# Substitutions in a minibinder against Rpo7

The target was DNA-directed RNA polymerase subunit Rpo7 from the TACK group of archaea.

Target sequence: MYRIYKFKDVVRIPPERFGEDLKKVALDILREDYEGTVDRELGIVLTVTDVKIEEEGYILPGDGATYHEVEFSLIAFVPLRHEVVEGIVDNVNPKAGVEVNIGPINAFAHRSQLGDDRFIYDPATGSMVGERTKIRIKKGDKVRGKIVQVSYANEVRIGITMRQPYLGKIEDGGNGS

Starting binder sequence: MRRRRRRRRRRIRKKLVEFLEFQIDRLEKGEGFAEIAAEFANLLSTVADLAADVDFDPNDPDSLIAAFKLLLARFA

Here is the predicted structure of the unmutated complex.
């Protein structure tokens, strides 16, 4: 899921940027500091927005920079166990499973989790094919999965299953607009 | 640390741009509205509010498209 957090912090405005718009400078600094951070409690920080900066700054001895209190919003992606997600098949690994783009990151569906079937790789089409159901899963297909694992150990790793009712390859309804 | 985080930020941007474009394309084709609205309405409502978009309606596919485009512009 996507979350928005409200934060307070202090930004250091370097002297070389004093002539620029204060809000723009603060936003640039906060984005450089926060974007791409990964934290088990915050998730994956995507960007900073809605910056409000205290125009009255203060100085520390030996530093020509000014220090300003700020309030801002973080937009983050928070993968949660049991969350249902939709995405696009990004890669099919013949022996392991499929990678699915679910937003800012890929999730992995193991070959055993592609559906209630035995999936066999068809190299002619680059597809996983259900032996009983004949369902084909290939790059570019739309899928629905349920998050069963989230790991923050080294990099964020997300495991999904499509082996439950209403999960797997999806065809959007033709009900029009 | 900073080098690893900056590399992650670039990968995130690429993946997210592809994903947002995909969702916009679905909505423009009249597809996926119920699923997209259920998953993204809260995020897109907040994005629209921050952009002072007073016409936002999460029950209107065109409003969802406009809000996705606001979000896409941050990363594209």
């Amino acid at each position: 899921m996507y979350r928005i957090y409200k934060f307070k912090d202090v930004v250091r405005i370097p002297p070389e940027r004093f002539g620029e718009d204060l809000k723009k400078v603060a936003l640039d600094i906060l984005r450089e500091d926060y974007e791409g951070t990964v934290d088990r409690e915050l998730g994956i920080v995507l960007t900073v927005t809605d910056v409000k900066i205290e125009e009255e700054g203060y100085i520390l001895p030996g530093d020509g920079a000014t220090y300003h209190e700020v309030e801002f919003s973080l937009i983050a992606f928070v993968p949660l166990r049991h969350e249902v997600v939709e995405g696009i098949v990004d890669n099919v690994n013949p022996k392991a499973g499929v990678e699915v783009n679910i937003g800012p990151i890929n999730a992995f569906a193991h070959r055993s989790q592609l559906g209630d079937d035995r999936f066999i790789y068809d190299p002619a089409t680059g597809s996983m094919v259900g032996e009983r159901t004949k369902i084909r899963i290939k790059k570019g297909d739309k899928v629905r999965g349920k998050i069963v694992q989230v790991s923050y150990a080294n990099e964020v790793r997300i495991g999904i299953t499509m082996r439950q009712p209403y999960l797997g390859k999806i065809e959007d309804g033709g009900n029009g607009s | 640390m900073r080098r690893r985080r900056r590399r992650r930020r670039r990968r995130i941007r690429k993946k997210l741009v592809e994903f947002l474009e995909f969702q916009i394309d679905r909505l423009e084709k009249g597809e996926g509205f119920a699923e997209i609205a259920a998953e993204f309405a809260n995020l897109l409502s907040t994005v629209a509010d921050l952009a002072a978009d007073v016409d936002f309606d999460p029950n209107d596919p065109d409003s969802l498209i406009a809000a996705f485009k606001l979000l896409l512009a941050r990363f594209a």

All structures and effects on binding described here were computed predictions, not measurements.

## Trial 1: R9V and R74K

After R9V and R74K, the predicted interface was less stable, and the starting design remained the parent sequence. In binder helix 1, V9 still touched target E35 but lost arginine's salt bridge to E32. In helix 3, K74 hydrogen-bonded to target T49, giving up contacts with R31, E35 and T47. Either loss could have mattered.

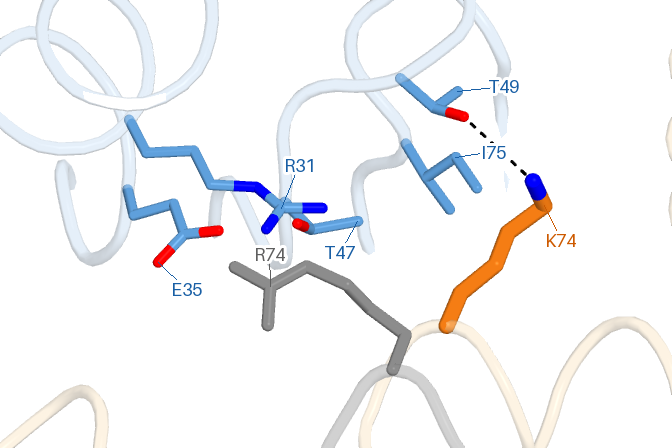
R74K near target R31, E35, T47 and T49, with the old side chain gray, the new one orange and target residues blue. These views use one predicted model apiece and draw its polar contacts as dashes; the text follows the consensus of the predictions, so the two can differ.

## Trial 2: R4N

For the R4N variant, predicted affinity stayed about level, and the parent sequence was retained. R4, early in helix 1, had hydrogen-bonded to target N154 and formed a salt bridge with E155. Asparagine made no lasting contact, suggesting that these bonds to a target loop contributed little.

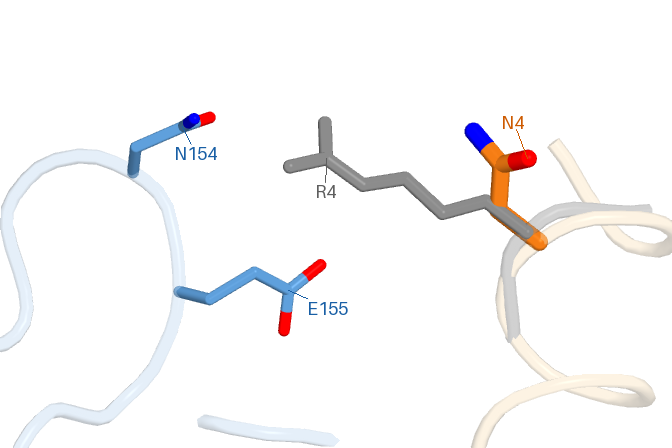
R4N near target N154 and E155.

## Trial 3: F22Q

The F22Q variant was predicted to bind far worse and was dropped. F22, in helix 1, had rested against target I88 and K142, whereas glutamine kept only I88. A backbone hydrogen bond between binder L16 and target G103 also disappeared. A broad ring probably covered this surface better than a flexible, polar side chain.

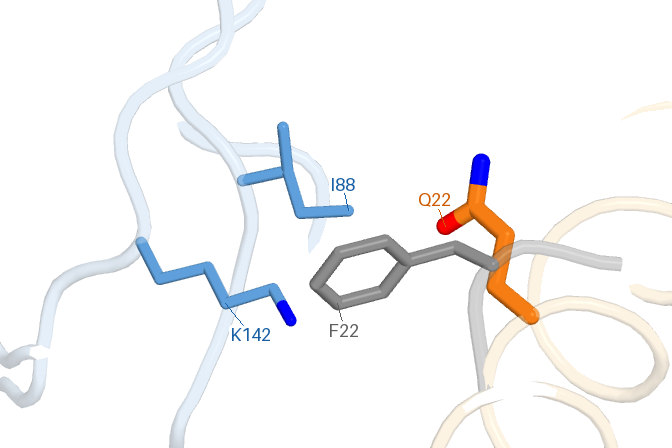
F22Q near target I88 and K142.

## Trial 4: F19Y and R26D

With F19Y and R26D, the modelled interface was less stable, and neither was kept. Y19, in helix 1, preserved phenylalanine's contacts with target N101, I102 and G103 and added I88. Farther along, D26 exchanged salt bridges to target E86 and D172 for one to K142, while placing a negative charge near D172. That reversal was a possible cause, although it was not tested alone.

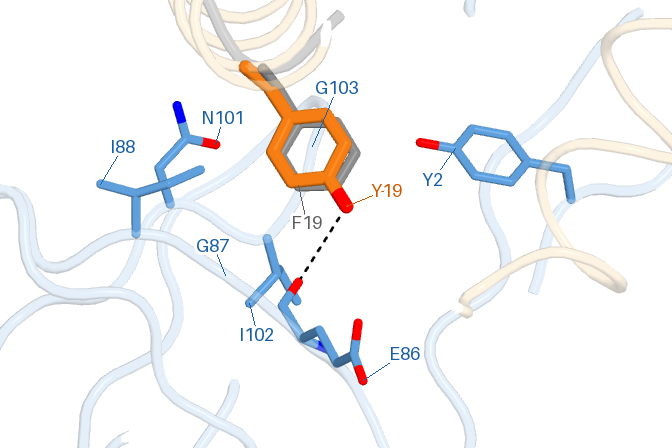
F19Y near target I88, N101, I102 and G103.

## Trial 5: R8D and F19Y

For the R8D and F19Y variant, predicted affinity fell sharply, and the pair was rejected. R8, in helix 1, had hydrogen-bonded to the backbone of target G36, touched V38 and paired with E155. The short, acidic D8 lost all of this. Y19 kept the ring's contacts and added a hydrogen bond to the target E86 backbone. The lost arginine seemed the likelier cause, but tyrosine could not be cleared.

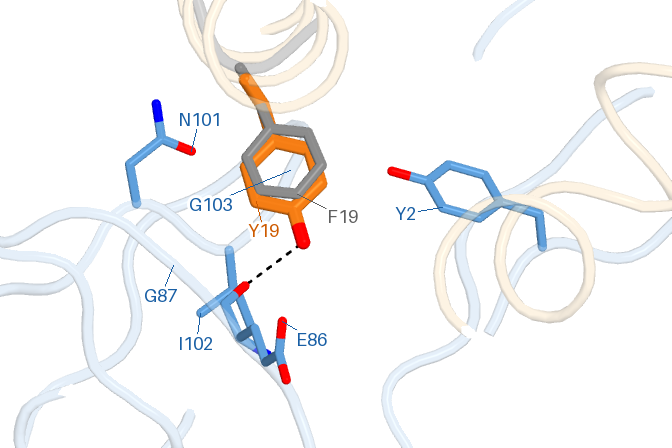
F19Y near target E86, N101, I102 and G103.

## Trial 6: R11N and F19L

The variant with R11N and F19L was set aside, with weaker predicted binding. Position 11, in helix 1, only grazed the target before and after. L19 touched target I88 but no longer lay against N101, I102 and G103, and binder L16 lost target P104. Leucine may have been a poor replacement for a flat ring along that stretch.

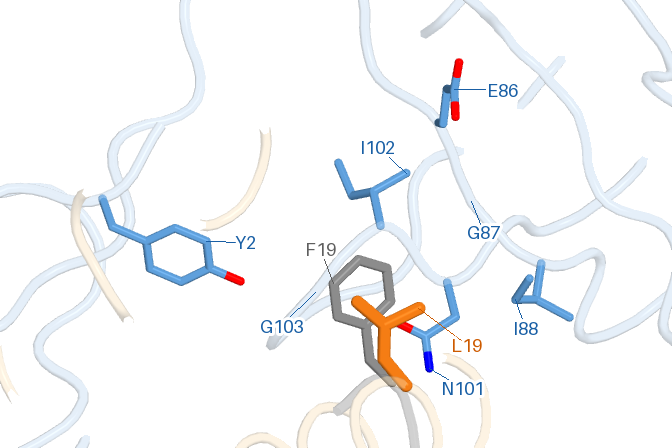
F19L near target I88, N101, I102 and G103.

## Trial 7: R74S

After R74S, the computed interface was less stable, so arginine stayed. Serine only brushed target R31 and T47, losing the salt bridge to E35 and the hydrogen bond to T47. Arginine's reach and bonding apparently outweighed any repulsion from target R31, a reading consistent with the lysine in trial 1.

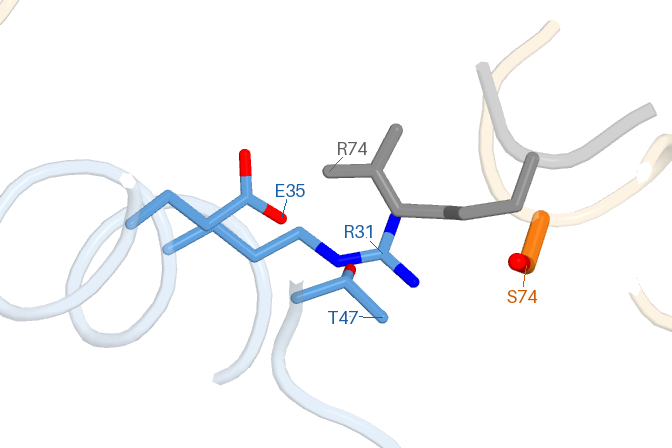
R74S near target R31, E35 and T47.

## Trial 8: K15L and R26Y

For the K15L and R26Y variant, predicted affinity fell, and the parent sequence stood. L15, in helix 1, lost lysine's salt bridge to target D90 but added side-chain contacts with N101 and I105 to those with P104 and N106. Y26 still touched target K142 but could not pair with E86 or D172. Both substitutions removed salt bridges, and their effects could not be separated.

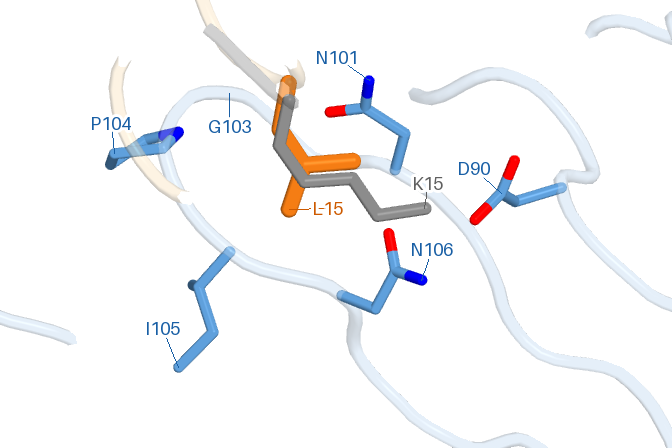
K15L near target D90, N101, P104, I105 and N106.

## Trial 9: E35R

The E35R variant was predicted to bind better and became the parent sequence. Binder E35, in helix 2, had formed a salt bridge with target R144 but sat near the acidic E86 and D172. Arginine kept contact with E86 and removed those like-charge pairings, which plausibly outweighed its own proximity to R144. Binder F22 also gained contact with target G87, and binder L43 with target I75.

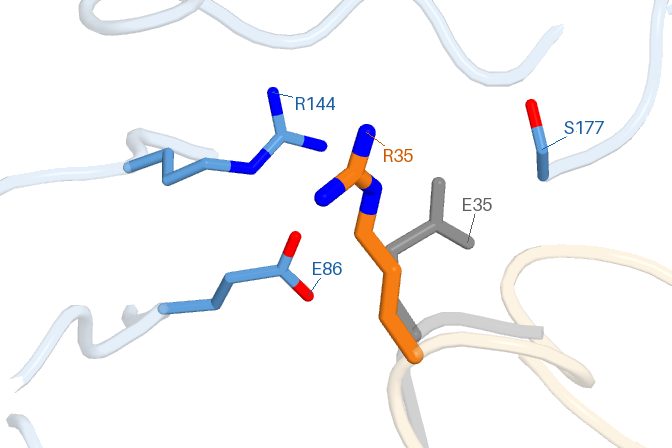
E35R near target E86 and R144.

## Trial 10: F22Q and T46I

With F22Q and T46I, the predicted interface was far less stable, and both were discarded. Q22 again kept only target I88, losing G87 and K142. In helix 2, I46 extended threonine's contact with target I4 to Y2, R3 and I75. Since F22Q had been very damaging alone, it could account for the outcome, leaving the value of T46I unknown.

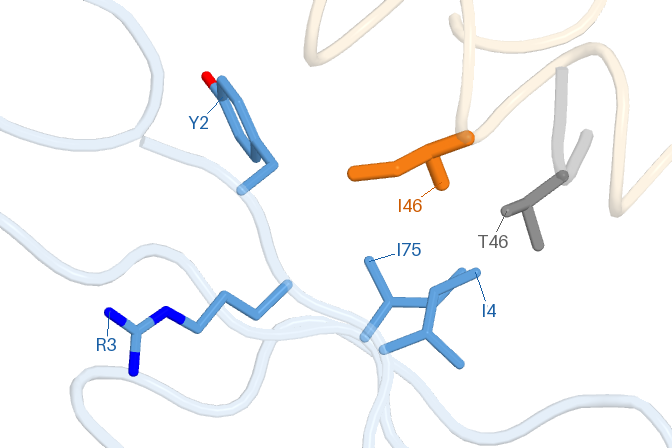
T46I near target Y2, R3, I4 and I75.

## Trial 11: F19W and F22L

For the F19W and F22L variant, computed affinity dropped steeply, and neither was carried forward. W19 retained target N101, I102 and G103 and hydrogen-bonded to the E86 backbone, while L22 retained G87, I88 and K142. These local contacts did not explain the result. Farther away, binder L50 lost target T49 and D50, and binder R74 no longer rested against T47, hinting at a poorer overall fit.

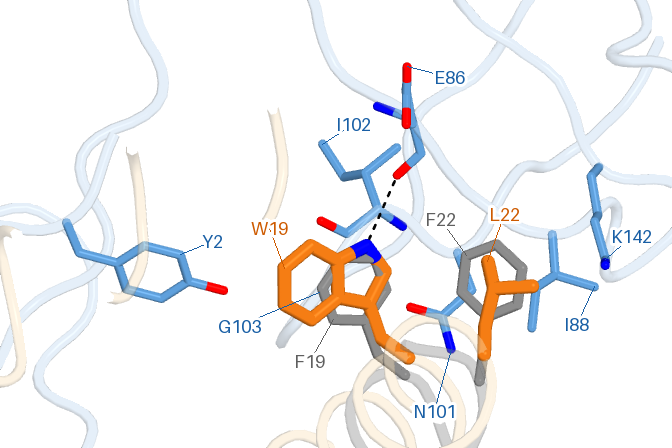
F19W and F22L near target E86, I88, N101, I102, G103 and K142.

## Trial 12: F75I

The F75I variant was dropped, as its predicted binding was weaker. F75, near the end of helix 3, had lain against target L46 and T47. Isoleucine only skimmed T47, and the neighboring binder R74 lost its close fit there. Hydrophobicity alone was apparently insufficient without the ring's reach.

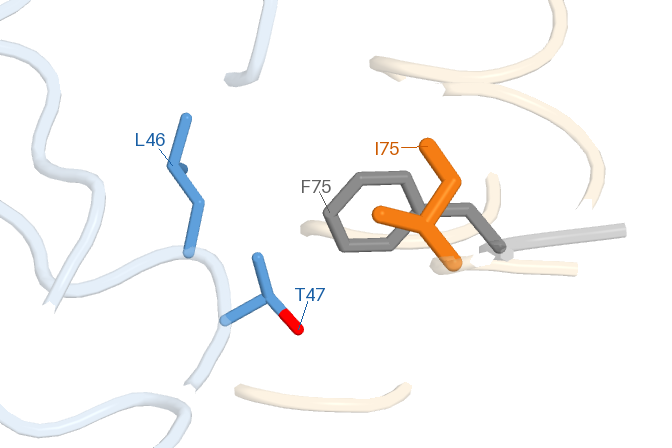
F75I near target L46 and T47.

## Trial 13: R35T

After R35T, the modelled interface was less stable, and arginine was retained. Threonine still touched target E86 and avoided the like charge of R144, while binder R74 fitted less closely against target T47. Together with trial 9, this suggested that a long, positive side chain near E86 offered more than the mere absence of an acid.

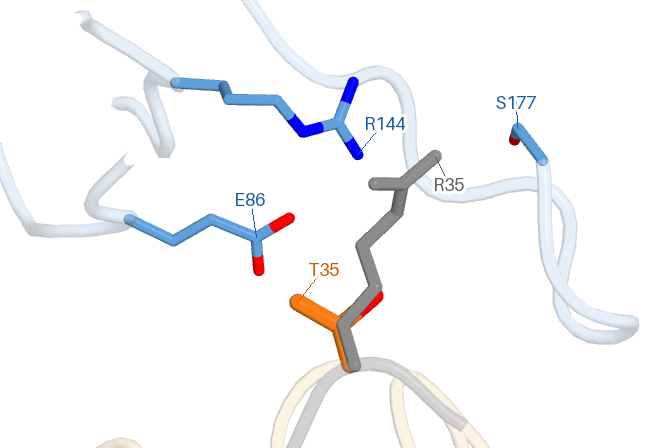
R35T near target E86 and R144.

## Trial 14: K15L and F22W

For the K15L and F22W variant, predicted affinity rose, making it the parent sequence, with E35R retained. W22 kept target G87, I88 and K142 and extended to E86 and I170, as suited a larger ring on a broad surface. L15 added target I105 and gave up the salt bridge to D90, which binder R11 took over. Binder E31 lost its salt bridge to target K142. Neither substitution was tested alone, so the gain belonged to the pair.

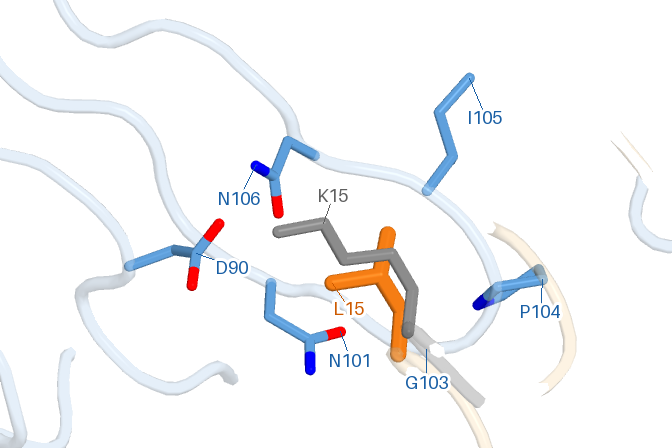
K15L near target D90, N101, P104, I105 and N106.

## Trial 15: L16E

The L16E variant was predicted to bind far worse and was rejected. L16, in helix 1, had nestled against target G103 and P104. Glutamate kept P104 and the backbone hydrogen bond to G103 but lost the close fit against that glycine, while binder R5 lost contacts with target E32, G36 and T37. Placing a charge against this nonpolar loop surface was probably costly.

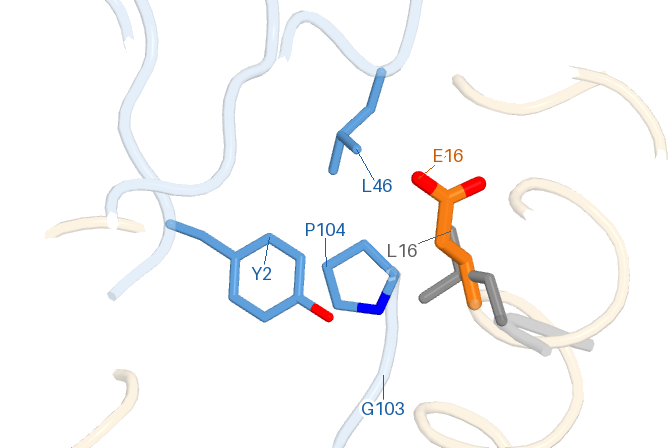
L16E near target L46, G103 and P104.

## Trial 16: L15I and R26Y

With L15I and R26Y, the predicted interface was far less stable, and the parent sequence stayed. The β-branched I15 kept target P104 and I105 but lost side-chain contact with N101 and N106. Y26 traded the salt bridge to target E86 for contacts with I88, K142 and the G140 backbone. The binder also shifted on the target, and binder R11 lost target D90. Either substitution could have been responsible.

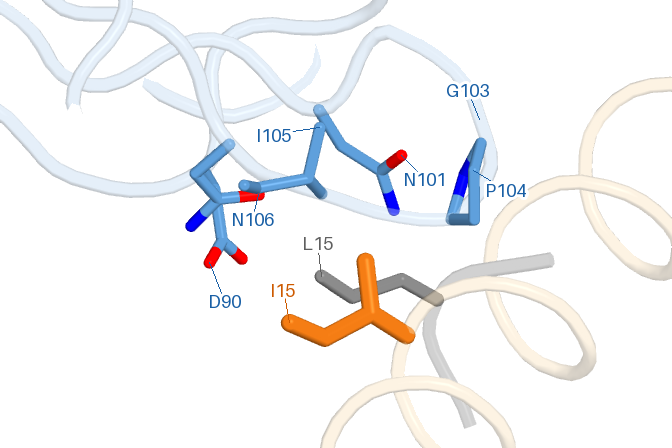
L15I near target N101, P104, I105 and N106.

## Trial 17: E31Q

For the E31Q variant, predicted affinity was essentially unchanged, and the substitution was not adopted. Binder E31, in the loop after helix 1, had hydrogen-bonded to the backbone of target G173 and G174 while lying near the acidic D172. Glutamine made only glancing contact. The lost bonds and relieved repulsion may have cancelled, or both may have mattered little.

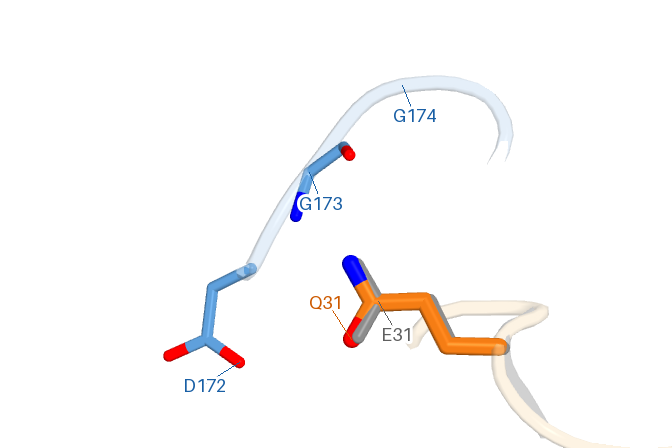
E31Q near target D172, G173 and G174.

## The final design

The best design came from trial 14. It carried K15L, F22W and E35R and was predicted, with a confidently modelled interface, to bind better than the starting design.

Final binder sequence: MRRRRRRRRRRIRKLLVEFLEWQIDRLEKGEGFARIAAEFANLLSTVADLAADVDFDPNDPDSLIAAFKLLLARFA

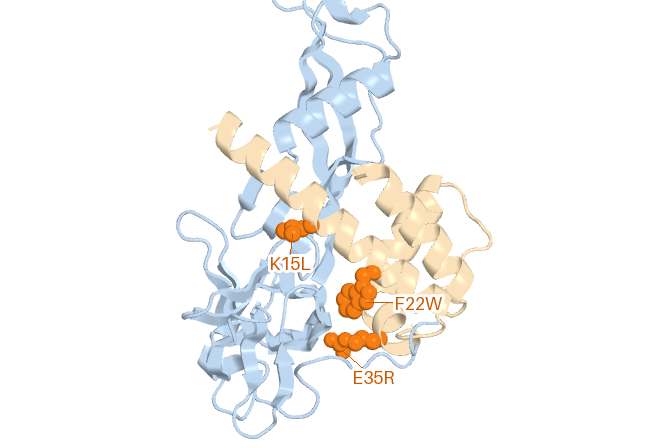
The final complex, with the target pale blue, the binder pale orange and side chains that differ from the start as orange spheres.

## What the target wants from a binder

The predictions favored nonpolar side chains along binder helix 1. Position 22 suited a large aromatic ring over target G87, I88 and K142, and position 16 suited leucine against G103 and P104. The best design paired W22 with L15 and retained F19 against target I102 and G103. Every replacement of F19 fared worse, although each came with another substitution. In helix 3, the ring of F75 was favored against target L46 and T47.

Around these contacts, the predictions favored arginines facing target acids. Binder R74 reached target E35, and binder R35 in the final model paired with target E86 and hydrogen-bonded to the V84 backbone. Evidence for binder R8 near target E155 and binder R26 near target E86 came only from paired substitutions. Binder positions 4 and 31 each tolerated a neutral amide.

The predictions argued against glutamate at binder positions 16 and 35, glutamine at 22, and shorter side chains at 35, 74 and 75.